# Shaping a nanobody against a Vibrio dehydrogenase

The starting design is a nanobody that rests on a Vibrio dehydrogenase mainly through its CDR2 and CDR3 loops. Every structure and outcome here is computed, and none has been confirmed by experiment.

Target: MSYNAQEQAVIDTVNYYITGVESKKDAKENIEKAFYSSTNLHSVGADGTLEFLPRDALVQYVTGDMPETIGEILAVEVINDMALVKVRLILKEFDFFDYLTLLKLDSGWKIVSKTFTIIDK

Starting nanobody: EVQLLESGGGEVQPGGSLRLSCAASGFFSSLKVMSWYRQAPGKQREWVSTIVGPYWIIYAESVKGRFTISRDNAKNTLYLQMSSLRAEDTAVYYCAATEDLRALPFPFKESSFAYWGQGTLVTVKP

This is the structural model for those sequences.
Amino acid sequence: MSYNAQEQAVIDTVNYYITGVESKKDAKENIEKAFYSSTNLHSVGADGTLEFLPRDALVQYVTGDMPETIGEILAVEVINDMALVKVRLILKEFDFFDYLTLLKLDSGWKIVSKTFTIIDK
Amino acid sequence: EVQLLESGGGEVQPGGSLRLSCAASGFFSSLKVMSWYRQAPGKQREWVSTIVGPYWIIYAESVKGRFTISRDNAKNTLYLQMSSLRAEDTAVYYCAATEDLRALPFPFKESSFAYWGQGTLVTVKP
Repeated sequence: MSYNAQEQAVIDTVNYYITGVESKKDAKENIEKAFYSSTNLHSVGADGTLEFLPRDALVQYVTGDMPETIGEILAVEVINDMALVKVRLILKEFDFFDYLTLLKLDSGWKIVSKTFTIIDK
Repeated sequence: EVQLLESGGGEVQPGGSLRLSCAASGFFSSLKVMSWYRQAPGKQREWVSTIVGPYWIIYAESVKGRFTISRDNAKNTLYLQMSSLRAEDTAVYYCAATEDLRALPFPFKESSFAYWGQGTLVTVKP
């Protein structure tokens, strides 16, 4: 797939996240490169309430015994200094699907929101 | 409906080991997230460890390296292998489970778990 320069810059940022999850190596550094520091991860909890997870909770998942995971970018949309990226994280028994929103800051593209869901296989 | 029953508690010397079991009746294979919790006398119940599916395992920092969670689908049983036991591990240990993968987010809220056992007492002697 061919991406223009803006799309590729967004993809490069999201790939730090994917690399952090896939390799586990330098997970904290890669997640920090991808996510703005105050970013929360949002989902619907098992009790039906809105869950708020700080960025650093993702580091805890990845550095635990998180199973082998393969990341896949499904869609990229860039409008000026804003982007939306859809990601699938593929695990043996379930998938995560992420909607990531990014903003282009003076320091580069950063993920500023993640909303995700879990699909059982 | 799933029913959970813990066993394997008892008295042990400091540095000793115990294996707790949580036998499930009903649809064990449908249980996606399973956890151990514990409650020491006069304290709030606290999370110990979680297993998601057969392979994804997370531990509380206080037990990491000493406790091992596992599940055996053929025996419909969740296990907690405890070693290097300390006085502060004295508690009633509970197993909890749910079919709902949305229980994954930290801090593994108790309200996310549909099924609970009645507990088994572990006492680490002074």

Numbering runs sequentially along each chain, without an antibody scheme. The nanobody's Trp56, Leu101 and Leu104 cover a hydrophobic surface that includes target Phe94, Phe96 and Ile118. Its Arg102 lies along target Val44, Gly45 and Ala46, while its Lys109 pairs with target Asp47 and Glu51. Each mutant is made from, and compared with, the best nanobody so far: the template.

1. Does the nanobody attach better after G53K and W56Y? No, it is predicted to attach about as before. Tyr56 hydrogen-bonds to target Tyr61 but leaves target Leu91, Phe94 and Phe96, while Lys53 gains a salt bridge to target Asp120. Gains and losses may cancel.

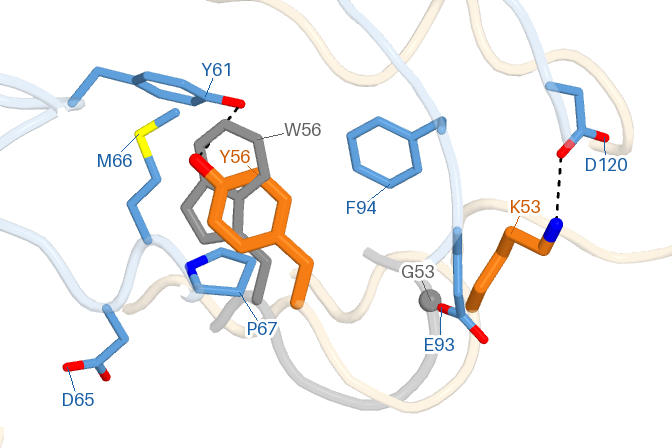
G53K and W56Y, with old side chains gray, new ones orange, and target residues, including Tyr61 and Asp120, blue. Dashes in these pictures mark polar contacts in a single prediction; the discussion ignores those that don't recur across predictions.

2. Do W56L and S111R make it a less effective binder? Yes, less effective in the prediction. Trp56 filled a hydrophobic patch, and Ser111 hydrogen-bonded to target Asp47. The mutant cannot be placed reliably, so what replaces those contacts is unknown.

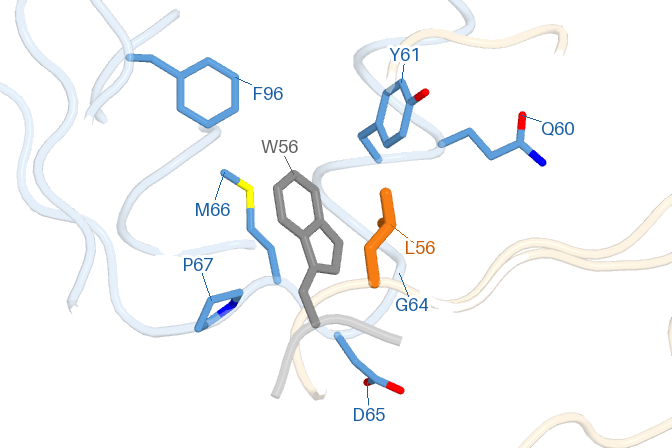
W56L beside target Tyr61, Met66, Pro67 and Phe96.

3. Is it true that the R102S and S112V mutant binds more poorly? Yes, predicted binding is far poorer. Ser112 only grazed the target, so losing Arg102's packing is the likelier cause, though no dependable pose confirms this.

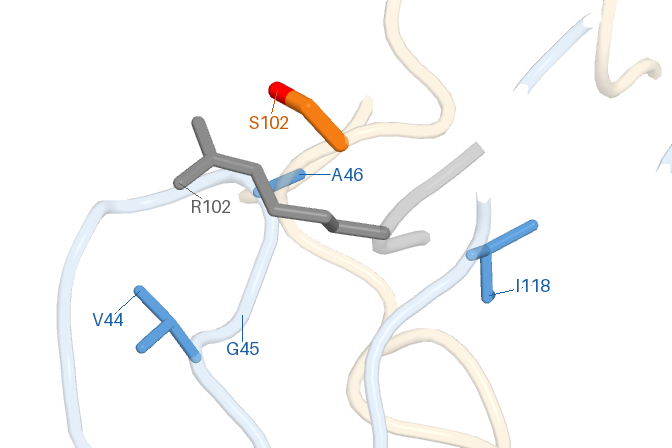
R102S laid onto the earlier pose, with target Val44, Gly45 and Ala46.

4. Can the W56I and L101M mutant out-bind the template? No, it is predicted to fall short. Both original side chains touched target Phe94. Their replacements are also hydrophobic, hinting that shape matters, but the new pose is uncertain.

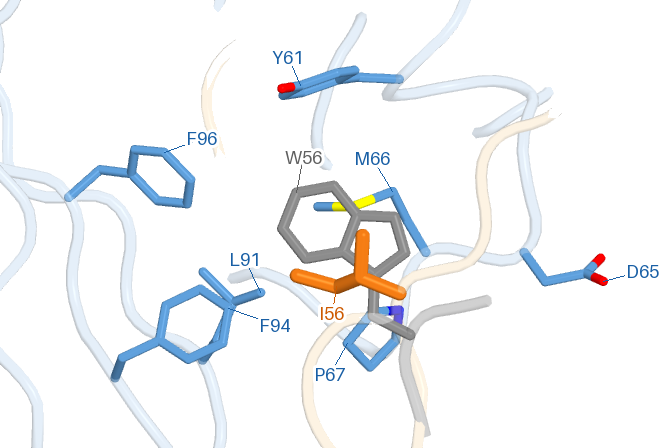
W56I with target Met66, Leu91, Phe94 and Phe96.

5. Do V52W and D100M raise binding? They don't; they lower computed binding. Val52 sat against target Phe94, and Asp100 against target Ala46. Tryptophan may crowd a space suited to valine, although there is no trustworthy structure to check.

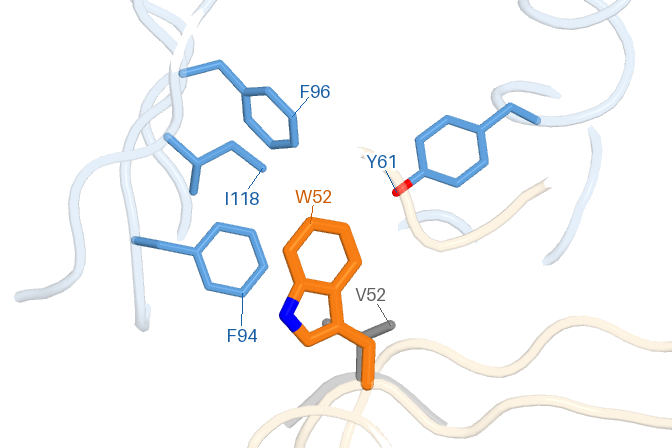
V52W near target Tyr61, Phe94 and Phe96.

6. Are P54E and K109R bad news for binding? No, the prediction is good news, and this mutant becomes the template. Where Pro54 rested on target Glu93, Glu54 makes a backbone hydrogen bond, despite the like charges. Arg109 keeps the salt bridge to target Glu51 but loses the links to target Asp47 and Thr49. These contacts do not clearly explain the gain.

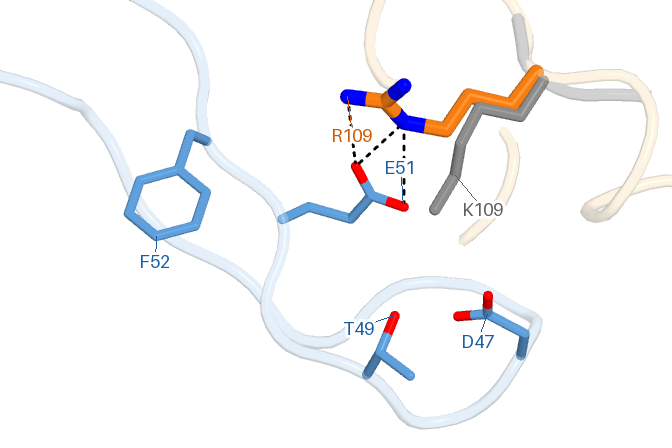
K109R with target Asp47, Thr49 and Glu51.

7. Does the nanobody attach better after Y55E and R102M? No, it is modelled as attaching less well. Glu55 gives up tyrosine's hydrogen bond to target Lys92, and Met102 moves from the target's Val44 to Ala46 stretch toward target Thr117 and Ile118. Leaving that stretch may be the cost.

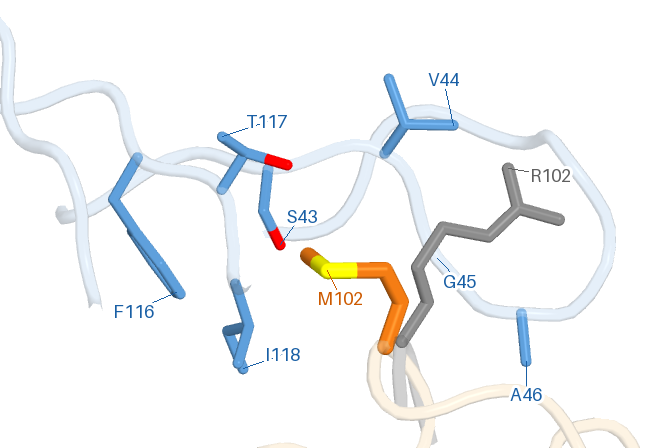
R102M among target Val44, Ala46, Thr117 and Ile118.

8. Do Y55F and L101D render the nanobody less effective? Yes, predicted binding drops sharply, and no reliable pose emerges. Phe55 lacks tyrosine's hydroxyl, but the larger penalty probably comes from placing a charge where Leu101 met target Phe94 and Ile118.

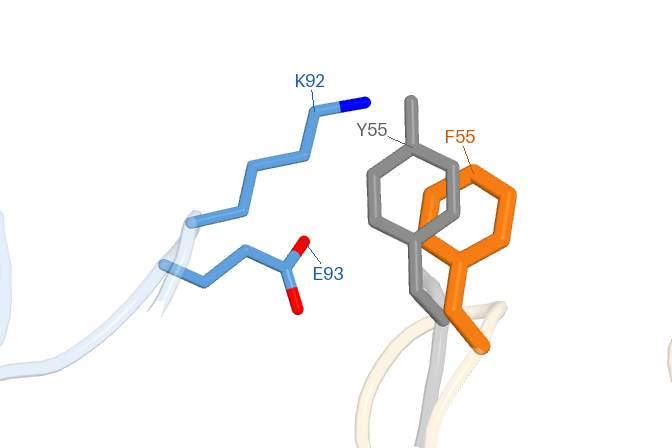
Y55F beside target Lys92 and Glu93.

9. Would you agree with a colleague who expects I58L and P105V to weaken binding? Predicted binding is in fact comparable. Val105 improves on proline's light touch, meeting target Phe116 and making a backbone hydrogen bond to target Tyr61, but the nanobody's Phe106 leaves that tyrosine. With Leu58 only skimming the target, this looks like an even trade.

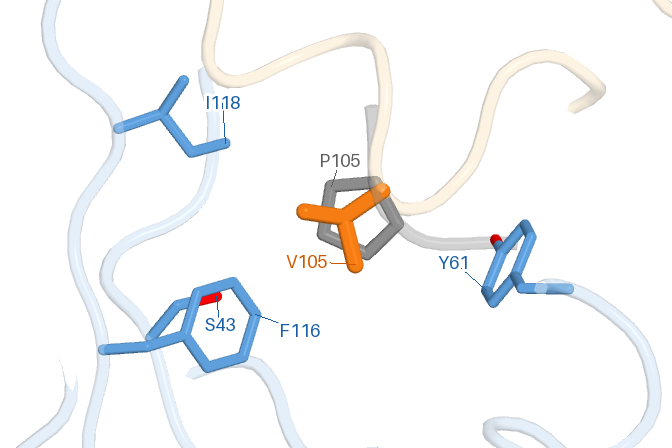
P105V with target Ser43, Tyr61 and Phe116.

10. Can W56L together with R102S out-bind the template? No, the prediction falls far short. Both changes shorten side chains with broad contacts, around target Phe96 and Ala46 respectively. Lost packing is plausible, though the mutant's placement is unresolved.

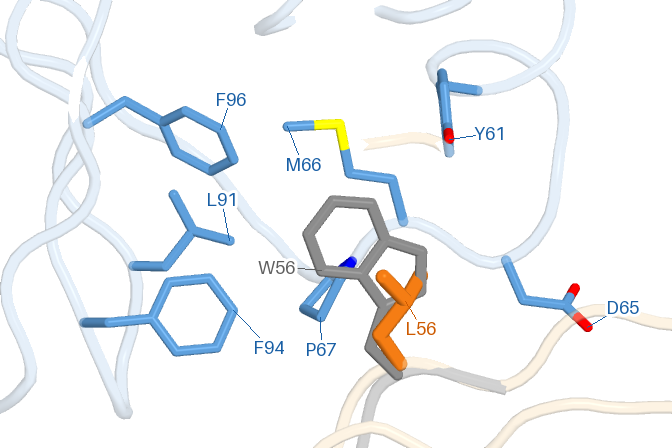
W56L laid onto the earlier pose, with target Met66, Phe94 and Phe96.

11. Do R102W and R109Y raise binding? They don't; modelled binding falls greatly. Trp102 keeps target Gly45 and Ala46 but loses target Val44, and Tyr109 abandons the salt bridge to target Glu51. Removing both positive charges probably suits this acidic region poorly.

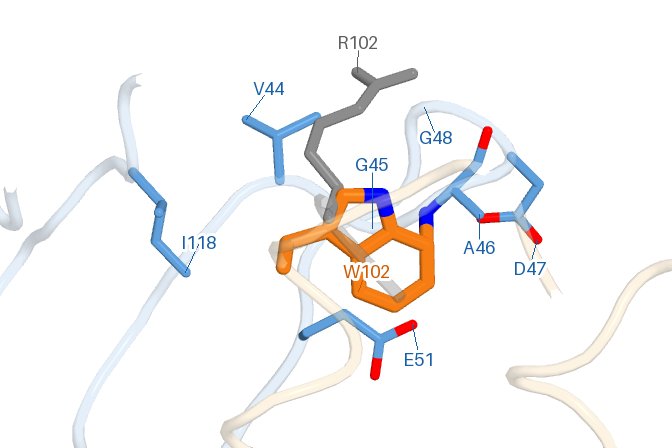
R102W near target Gly45, Ala46, Asp47 and Glu51.

12. Are G53S and L104W bad news? Yes, very bad news for predicted binding. Ser53 hydrogen-bonds to target Glu93, but the nanobody's Glu54 stops doing so. Trp104 retains leucine's hydrophobic partners yet loses its backbone hydrogen bond to target Tyr61. The added bulk may displace the loop.

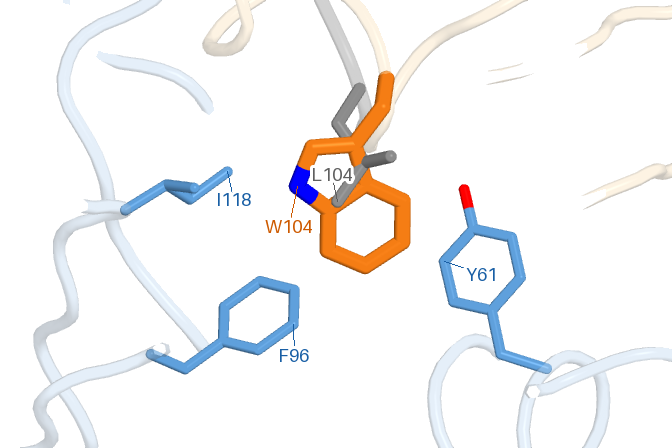
L104W against target Tyr61, Phe96 and Ile118.

13. After D100E and R102N, does the nanobody attach better? No, less well, by the computation. Glu100 still touches target Ala46, whereas Asn102 exchanges arginine's packing for a hydrogen bond to the backbone of target Ile118. This bond, even with others gained nearby, apparently cannot compensate.

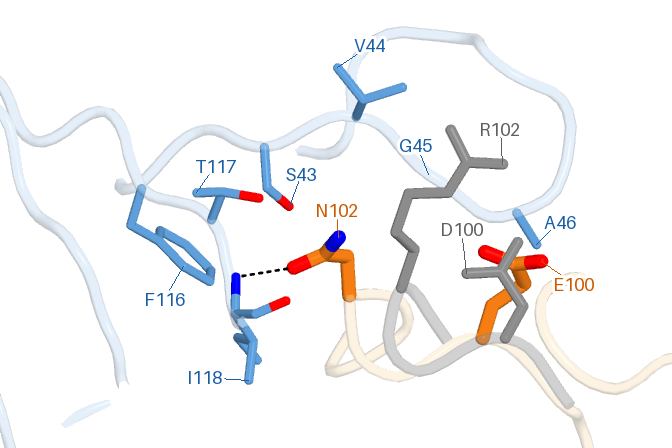
D100E and R102N with target Val44, Ala46 and Ile118.

14. Do I57R and P105V make binding less effective? No, it is predicted to be about equally effective. Arg57, like isoleucine, merely brushes target Asp65. Val105 again engages target Tyr61 and Phe116, and the contacts leave unexplained why that brings no benefit.

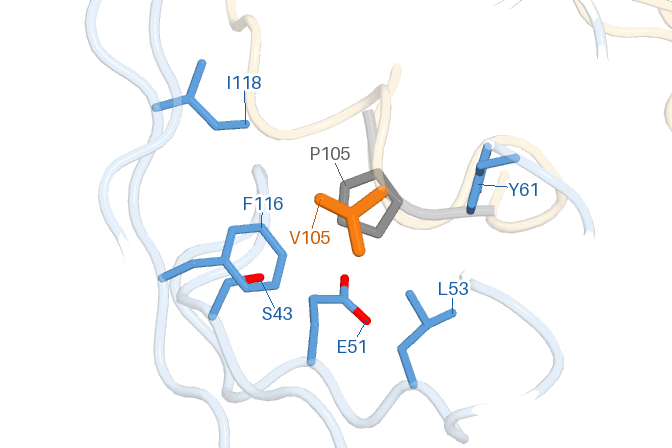
P105V among target Leu53, Tyr61 and Phe116.

15. Is it true that the Y55T and R109K mutant binds more poorly? No, computed binding is comparable. Thr55 loses the hydrogen bond to target Lys92, while Lys109 recovers target Asp47 and Thr49. Either the effects offset each other or neither matters much.

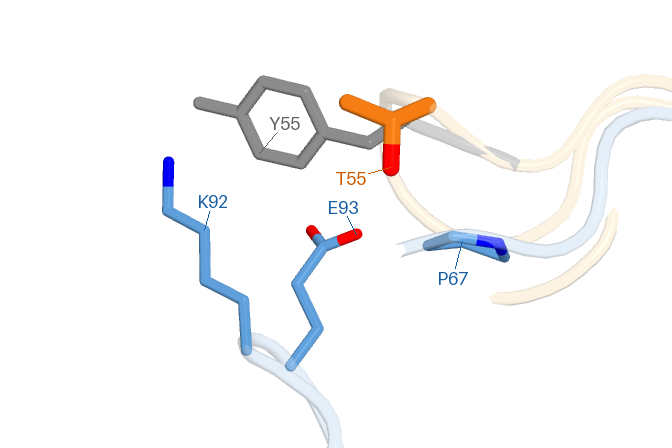
Y55T near target Pro67, Lys92 and Glu93.

16. Can the R102I and L104F mutant out-bind the template? No, it is predicted to fall far short. Ile102 hardly reaches target Ala46, and Phe104 sits on target Tyr61, leaving target Phe96 and Ile118. Both anchors appear to loosen.

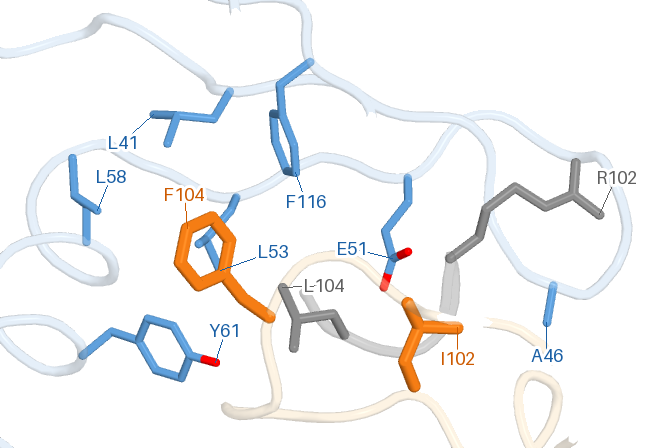
R102I and L104F, with the old binder laid onto the new pose, near target Ala46, Leu53 and Tyr61.

17. Do Y55D and F106Y raise binding? They do in the prediction, and this mutant becomes the template. Phe106 leaned on target Tyr61; Tyr106 instead lies against target Glu51, Phe52 and Leu53 and hydrogen-bonds to target Ser43. Asp55 loses the bond to target Lys92 and sits near the like-charged target Glu93. Tyr106 therefore seems the likelier contributor, although no mutant isolates it.

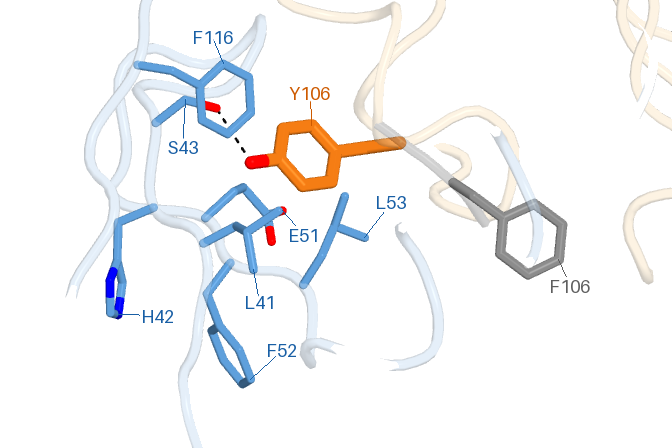
F106Y with target Ser43, Glu51, Phe52 and Leu53.

The best design overall carries P54E, Y55D, F106Y and K109R, and is predicted to bind far better than the start, with a confidently modelled interface.

Final nanobody: EVQLLESGGGEVQPGGSLRLSCAASGFFSSLKVMSWYRQAPGKQREWVSTIVGEDWIIYAESVKGRFTISRDNAKNTLYLQMSSLRAEDTAVYYCAATEDLRALPYPFRESSFAYWGQGTLVTVKP

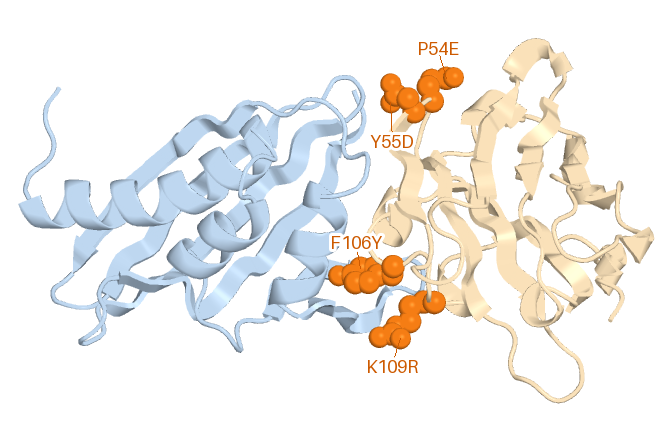
The final complex, with the target pale blue, the nanobody pale orange and the changed side chains as orange spheres.

So what does this target want? Because the changes come in pairs, preferences at single positions are inferences. The predictions favor a large aromatic at nanobody position 56, against target Met66 and Pro67, and leucines at 101 and 104, over target Phe94 and Ile118. They favor keeping Arg102 along target Val44 to Ala46, since every mutant replacing it fares worse. Around that core, they favor a tyrosine at nanobody position 106 reaching target Ser43 and a positive side chain at 109 facing target Glu51, while positions 55, 57, 58 and 105 allow some variety. They argue against smaller aliphatic side chains at 56, extra bulk at 52 or 104, and a negative charge at 101.